Target, galactoside O-acetyltransferase from Gammaproteobacteria: MRKKLKLIYRAVIYFVSFPFALFYLCLRNLPNVNYKNVAISISRIPGELGITARQIFYRKTLAKCGQNLRVHFGAFIVYPEVEIGDNCTIEEFSIVSLCKIGNNVIVAARTSIMSGGNHHEVDDLDLMFTESLLPLKTVYIGSNVWIGTHAVIMNDISSGTVIAAGAVVTKVFDKNTIIGGVPANIIRLRGRE

Starting design, a minibinder of 63 residues: SDEEDNAILSMLREGRIAYVEKLIKKAKAIGGGAKYALAVFELVLPDLKSPDWDKVLENIKNN

The predicted pose of the binder on its target:
Amino acid sequence: MRKKLKLIYRAVIYFVSFPFALFYLCLRNLPNVNYKNVAISISRIPGELGITARQIFYRKTLAKCGQNLRVHFGAFIVYPEVEIGDNCTIEEFSIVSLCKIGNNVIVAARTSIMSGGNHHEVDDLDLMFTESLLPLKTVYIGSNVWIGTHAVIMNDISSGTVIAAGAVVTKVFDKNTIIGGVPANIIRLRGRE
Amino acid sequence: SDEEDNAILSMLREGRIAYVEKLIKKAKAIGGGAKYALAVFELVLPDLKSPDWDKVLENIKNN
């Protein structure tokens, strides 16, 4: 009985969320509409209704989107070229830029996954920052990664990594590490022993 | 039971298909600017009928 009530609840949520997802898919398809702005707009639907609507939306708009993606309130994915695997969660107010993410990744709240860190020219003193724009760099995030709250990710993340809250990741580390700090460094290796 | 659970998922599947089919018919009748919505509905409809979408519905059952 408890199991059947969960199924009915999920089915109702999925049914009600579908018209919302369709609306934003239609909005995305209008001429001169920016993908990021649509993603921000659908991010404002609260609760399981919003999570389910965004799951449908991102499944249809991303270059690759696995099963069971959960994108919480206020979080959004900036580019349709992003790839995300199965069973990933992006918690409240996180911003996910150009990246490719494996399976079973948790992005805790208020985390920024950037498209690298070098977006404006800094060494040409004759060029204003507002006059330059350097190319985006795709960030690669493996599988089974846990990114703590308020983190800034500027480089690739190996599979099995745990990133402590507030870390600023500028370097690449080996798989199955726990890293933290500003700039982030190894705290320890994961393991039972 | 599995039969009752599958009936719920079948109703969800068929309801969405019927809903989108109705929207396609309305969008064709309206014409003009409705073409942008029609393109979306025509993209979504085959997906709702696909084995890949049936897998999504099955995941609802198993969670």

The site is a mostly helical, hydrophobic surface. The binder's first helix runs along target residues Leu7, Ile8, Ala11, Tyr14, Phe15 and Phe18. Its second covers the target's Leu22, Leu25 and Cys26, and its third lies against the target's Tyr14. The site also includes the positively charged Lys4, Arg10, Arg59 and Lys60.

All structures and outcomes here are computed predictions, and none is an experimental measurement. Each step makes one substitution in the binder, working from the best design so far and being compared with it.

## Step 1: Threonine in place of Tyr19

The variant with threonine in place of Tyr19 is predicted to bind the target far worse. On the binder's first helix, the tyrosine rests against the target's Phe18, Pro19 and Leu22. With threonine, the binder cannot be placed reliably. A short, branched side chain probably cannot span the surface that the ring covers, so Tyr19 stays.

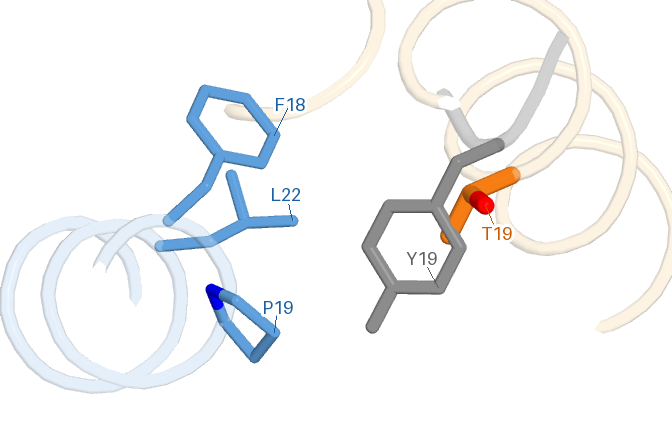
Threonine (orange) in place of binder Tyr19 (gray), with target residues Phe18, Pro19 and Leu22 in blue. Here and below, any dashes link polar atoms that lie close in one sampled model; the text follows the consensus of the predictions, so the two can differ.

## Step 2: Tryptophan in place of Ile60

Tryptophan in place of Ile60 is worth a look, because it severely impairs predicted binding. The isoleucine, on the third helix, sits against the target's Arg10 and Tyr14, whereas the variant has no dependable docked structure. Both side chains are hydrophobic, which suggests that the trouble is the bulk of the indole ring. The substitution is dropped.

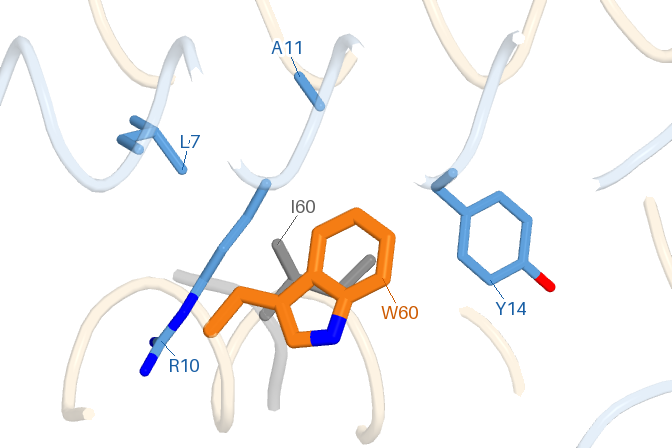
Tryptophan in place of binder Ile60, with target residues Leu7, Arg10, Ala11 and Tyr14.

## Step 3: Serine in place of Leu48

Taken alone, serine in place of Leu48 is expected to make binding much weaker. This leucine on the second helix contacts the target's Phe18. With serine, the binder's position becomes uncertain, plausibly because a small polar group is poor cover for an aromatic ring. The starting design remains the best so far.

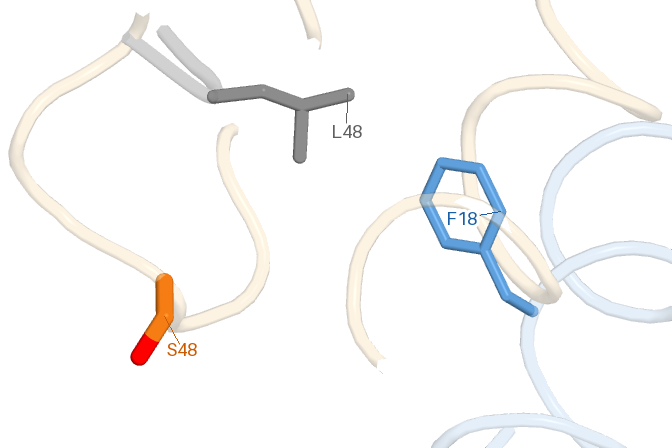
Serine in place of binder Leu48, overlaid on the earlier design's pose, with target residue Phe18.

## Step 4: Aspartate in place of Leu43

The read on aspartate in place of Leu43 is a probable gain in predicted affinity. The leucine, on the second helix, only grazes the target's Lys60, while aspartate forms a salt bridge with it. Elsewhere, binder Glu4 loses its packing against target Lys4. The likely benefit is that an underused hydrophobic side chain gives way to a complementary charge. Asp43 is carried forward.

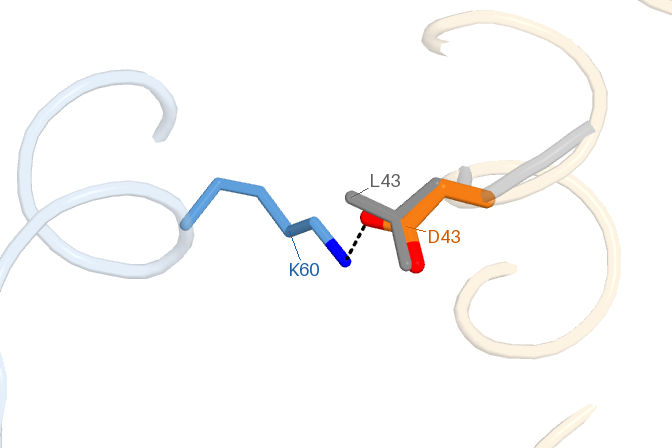
Aspartate in place of binder Leu43, with target residue Lys60.

## Step 5: Histidine in place of Leu12

The variant with histidine in place of Leu12 is one to drop: its modelled binding is far worse. In the best design so far, this first-helix leucine nestles among the target's Ala11, Tyr14 and Phe15. No trustworthy complex emerges with histidine, whose polar ring probably suits that nonpolar patch poorly.

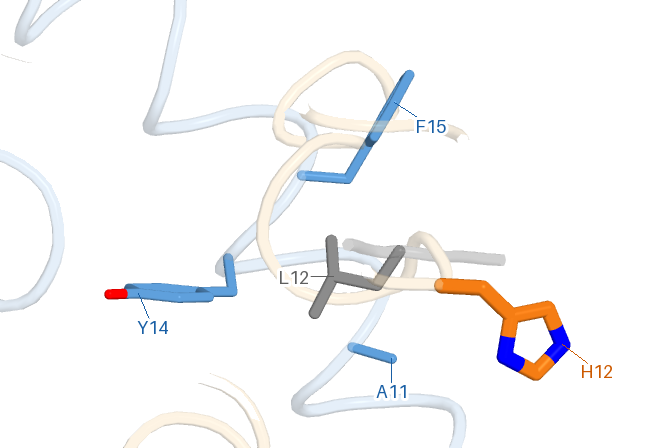
Histidine in place of binder Leu12, overlaid on the earlier design's pose, with target residues Ala11, Tyr14 and Phe15.

## Step 6: Tyrosine in place of Asp43

The variant with tyrosine in place of Asp43 is predicted to bind far worse. A neutral ring cannot reproduce the salt bridge to the target's Lys60, and the binding arrangement becomes uncertain. Lost charge may be only part of the reason: the starting design docks with a neutral leucine here, so tyrosine's bulk may also matter. Asp43 stays.

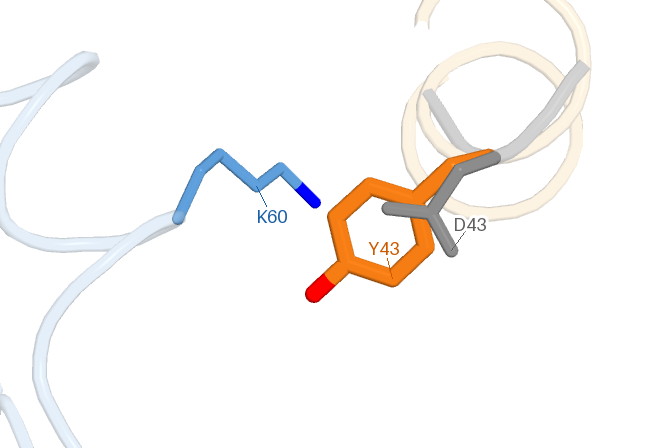
Tyrosine in place of binder Asp43, with target residue Lys60.

## Step 7: Tyrosine in place of Leu12

Tyrosine in place of Leu12 deserves attention, because it impairs computed binding. The ring still meets the target's Ala11 and Phe15 but lacks leucine's contact with target Tyr14. A larger side chain need not touch more of the target, and a flat ring seems to fit here less well than a branched aliphatic group. Leu12 is retained.

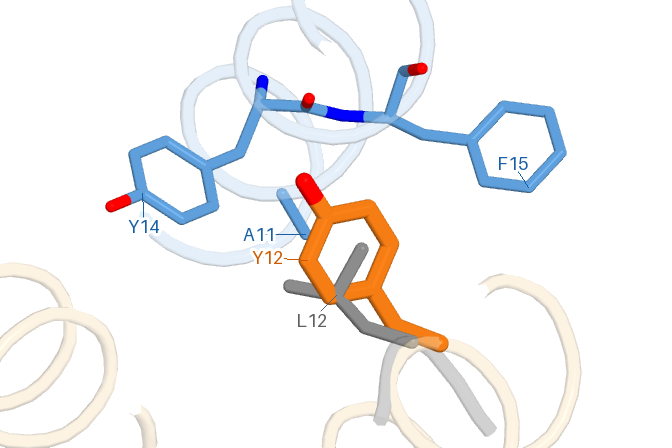
Tyrosine in place of binder Leu12, with target residues Ala11, Tyr14 and Phe15.

## Step 8: Leucine in place of Arg16

On its own, leucine in place of Arg16 is expected to make binding much tighter. The arginine, on the first helix, lies against the target's Tyr14 and Phe18. Leucine keeps both contacts and adds target Phe15. It probably suits this aromatic cluster because it supplies nonpolar surface without drawing a charge out of water.

Other contacts adjust. Binder Trp53 now packs against target Tyr14 and leaves target Ile56, and binder Ile60 gains a backbone hydrogen bond to target Arg10. The binder's Tyr19 and Val20 both lose touch with target Phe18. Leu16 is carried forward alongside Asp43.

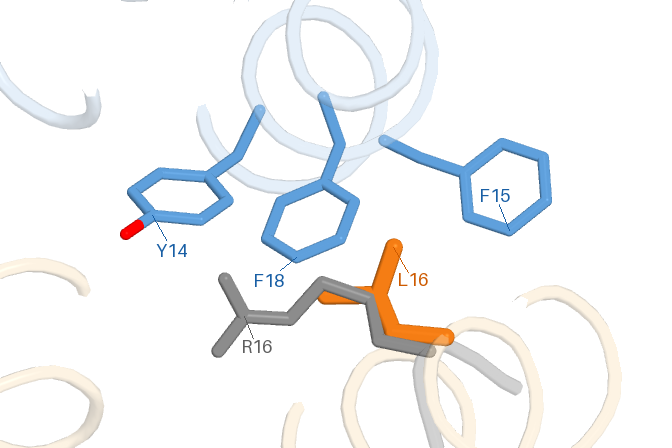
Leucine in place of binder Arg16, with target residues Tyr14, Phe15 and Phe18.

## Step 9: Threonine in place of Lys55

Threonine in place of Lys55 reads as a probable loss in predicted affinity. The lysine, on the third helix, hardly reaches the target's Gln67, whereas threonine packs against it. The contacts therefore do not explain the loss, though threonine's weaker preference for helices might. Lys55 stays.

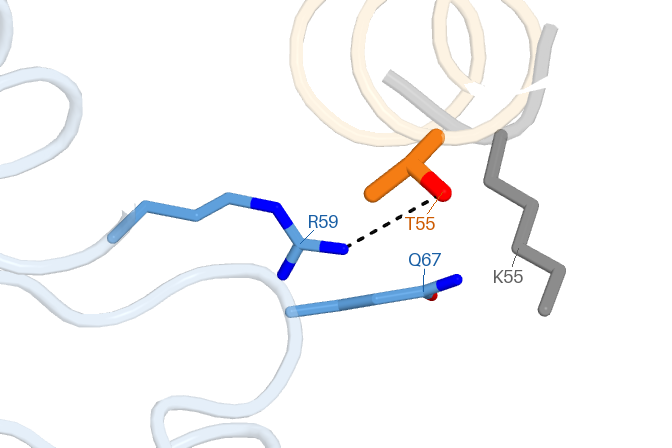
Threonine in place of binder Lys55, with target residues Arg59 and Gln67.

## Step 10: Leucine in place of Ile60

Leucine in place of Ile60 brings no real gain or loss in modelled binding. Packing against the target's Tyr14 survives, the backbone hydrogen bond to target Arg10 goes, and binder Lys55 picks up contact with target Gln67. Set beside the tryptophan result, this suggests that size matters more here than branching. The best design so far keeps Ile60.

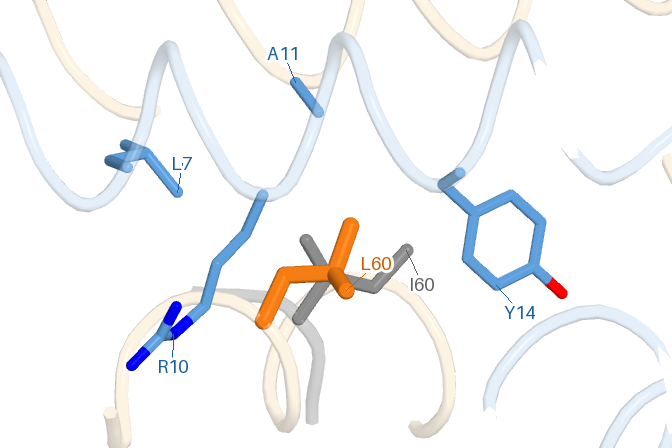
Leucine in place of binder Ile60, with target residues Leu7, Arg10, Ala11 and Tyr14.

## Step 11: Isoleucine in place of Ala37

The variant with isoleucine in place of Ala37 is predicted to bind far worse. Either residue on the second helix touches the target's Cys26, but with isoleucine the binder shifts. Its Glu4 loses the salt bridge to target Lys4, and its Asp5 and Ile8 leave target Leu7. New contacts from binder Asp5, Val20 and Leu57 to target Lys4, Phe18 and Ala11, respectively, apparently do not compensate. The added bulk may lever the binder out of position, and Ala37 stays.

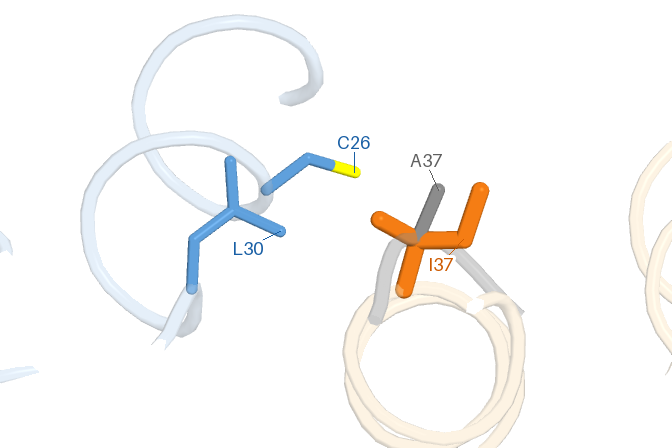
Isoleucine in place of binder Ala37, with target residues Cys26 and Leu30.

## Step 12: Tyrosine in place of Asn63

Tyrosine in place of Asn63 is worth examining, because it sharply weakens predicted binding. The asparagine, in a loop at the binder's C-terminus, makes a backbone hydrogen bond to the target's Arg10. The variant cannot be docked with confidence and is set aside. A backbone contact alone does not explain such sensitivity to the side chain.

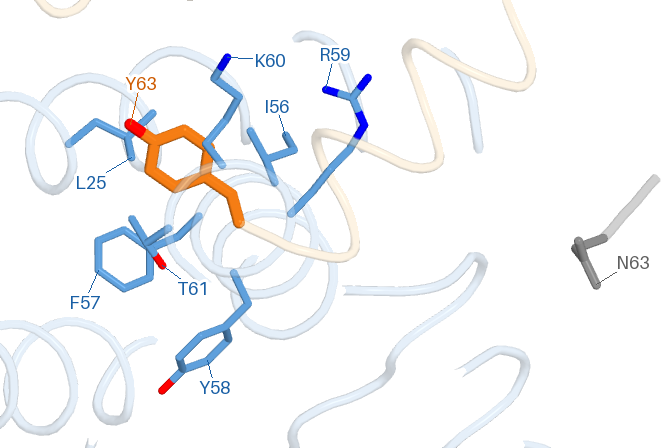
Tyrosine in place of binder Asn63, overlaid on the earlier design's pose, with target residues including Leu25, Ile56, Arg59 and Lys60.

## Step 13: Threonine in place of Asn63

Taken alone, threonine in place of Asn63 is expected to loosen binding. Threonine both hydrogen-bonds to and packs against the target's Arg10, but binder Ile60 loses its backbone hydrogen bond to that arginine. Since the same bond disappears at little cost in step 10, its loss is at best a partial explanation. Asn63 is kept.

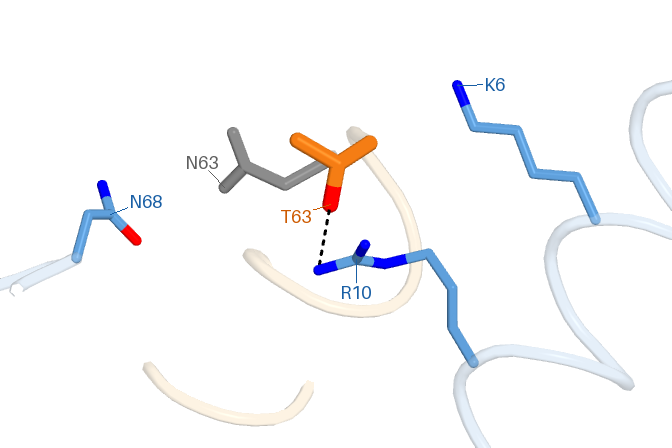
Threonine in place of binder Asn63, with target residues Lys6, Arg10 and Asn68.

## Step 14: Tryptophan in place of Asp5

The read on tryptophan in place of Asp5 is a probable loss in computed affinity. The aspartate, early in the first helix, touches the target's Leu7. Tryptophan keeps that contact and adds target Lys3. An acid may suit the neighbourhood of the target's Lys3 and Lys4 better than extra packing does. Asp5 stays.

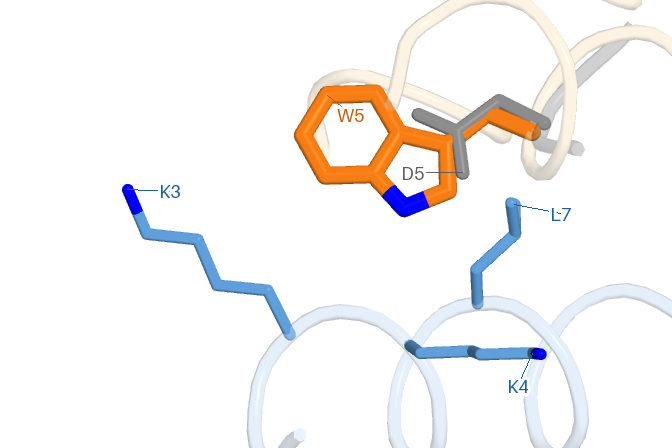
Tryptophan in place of binder Asp5, with target residues Lys3, Lys4 and Leu7.

## Step 15: Methionine in place of Ala37

The variant with methionine in place of Ala37 is one to drop: it is predicted to bind worse. Contact with the target's Cys26 persists, and binder Val20 gains target Phe18. However, binder Ile8, Leu12 and Tyr19 lose target Leu7, Tyr14 and Leu22, respectively. Bulk here again seems to disturb the first helix, although methionine's flexibility may make it less costly than isoleucine.

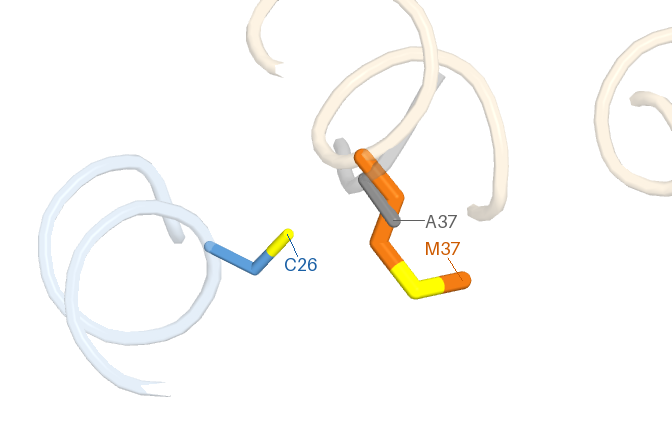
Methionine in place of binder Ala37, with target residue Cys26.

## Step 16: Leucine in place of Ala37

The variant with leucine in place of Ala37 is modelled as binding far worse. Leucine also meets the target's Cys26, and binder Val20 again gains target Phe18, but binder Ile8 loses target Leu7 and binder Tyr36 loses target Leu30. All three larger residues fare worse than alanine, which suggests there is little room here. Ala37 is retained.

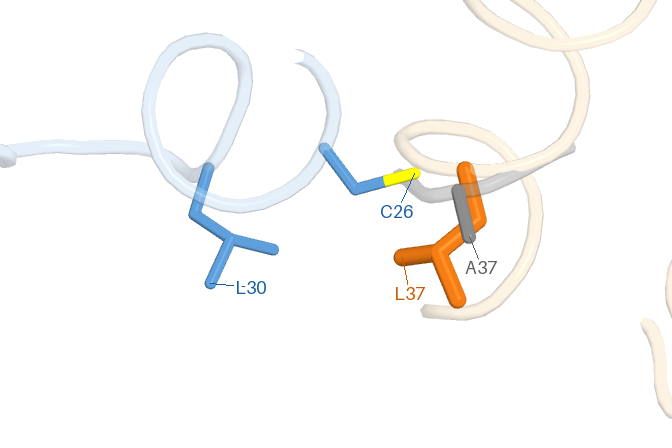
Leucine in place of binder Ala37, with target residues Cys26 and Leu30.

## Step 17: Glutamate in place of Asp47

Glutamate in place of Asp47 is worth a look, because it leaves predicted binding about where it is. From the second helix, either acid forms salt bridges with the target's Arg59 and Lys60. These long, flexible partners can presumably accommodate an extra methylene group. The best design so far keeps Asp47.

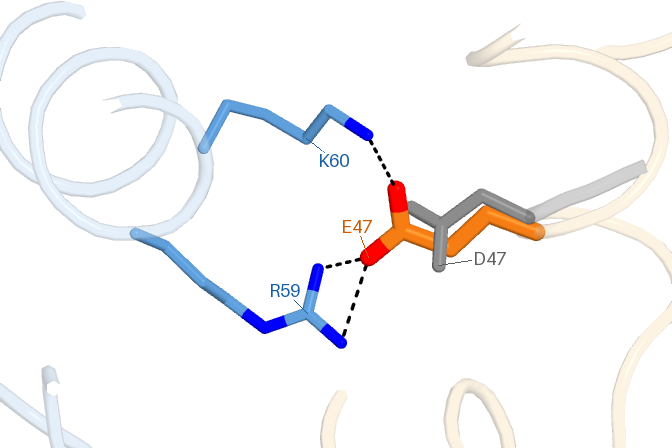
Glutamate in place of binder Asp47, with target residues Arg59 and Lys60.

## Step 18: Valine in place of Leu12

By itself, valine in place of Leu12 is expected to weaken binding greatly. Where leucine packs against the target's Ala11, Tyr14 and Phe15, valine only brushes Ala11 and Phe15. Binder Ala37 also loses target Cys26, and binder Ile60 loses its backbone hydrogen bond to target Arg10. Valine is hydrophobic but apparently too short, so Leu12 stays.

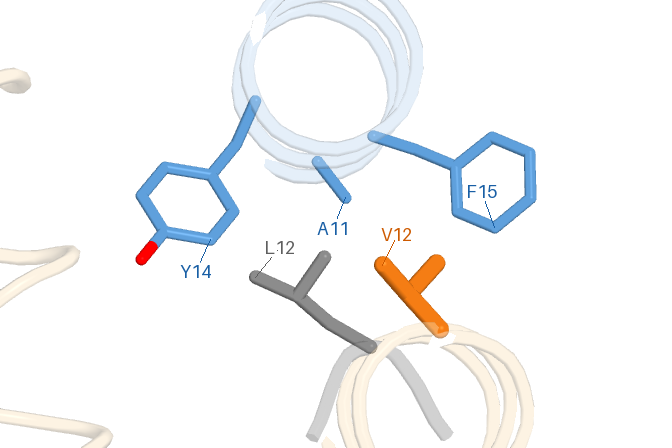
Valine in place of binder Leu12, with target residues Ala11, Tyr14 and Phe15.

## What this target wants from a binder

The best design overall carries leucine in place of Arg16 and aspartate in place of Leu43. It is predicted to bind far better than the starting design, and its interface is modelled with confidence.

Final sequence: SDEEDNAILSMLREGLIAYVEKLIKKAKAIGGGAKYALAVFEDVLPDLKSPDWDKVLENIKNN

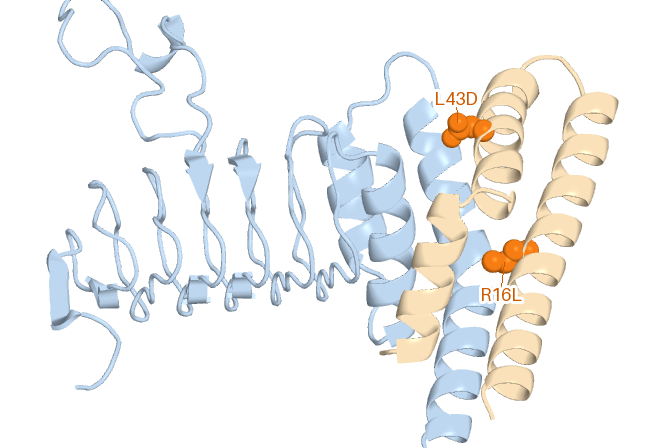
The whole final complex, with the target in pale blue, the binder in pale orange, and the binder's Leu16 and Asp43 side chains as orange spheres.

The predictions favor well-fitted hydrophobic side chains over the target's Tyr14, Phe15 and Phe18. Leucine is the best residue tried at binder positions 12, 16 and 48, and position 60 accepts isoleucine or leucine. Nearby, binder Tyr19 covers target Pro19 and Leu22, while binder position 37 does best with a small alanine against target Cys26.

Opposite the target's Arg59 and Lys60, the predictions favor acids: aspartate at binder position 43, and aspartate or glutamate at 47. They also favor keeping the binder's Asp5, Lys55 and Asn63 over the alternatives tried, for less certain reasons.

They disfavor shortening the binder's side chains at 12, 19 and 48, placing polar or charged groups against the aromatic cluster, and adding bulk at 37 or 60. An added contact does not by itself improve predicted binding, so each substitution has to be judged across the whole interface.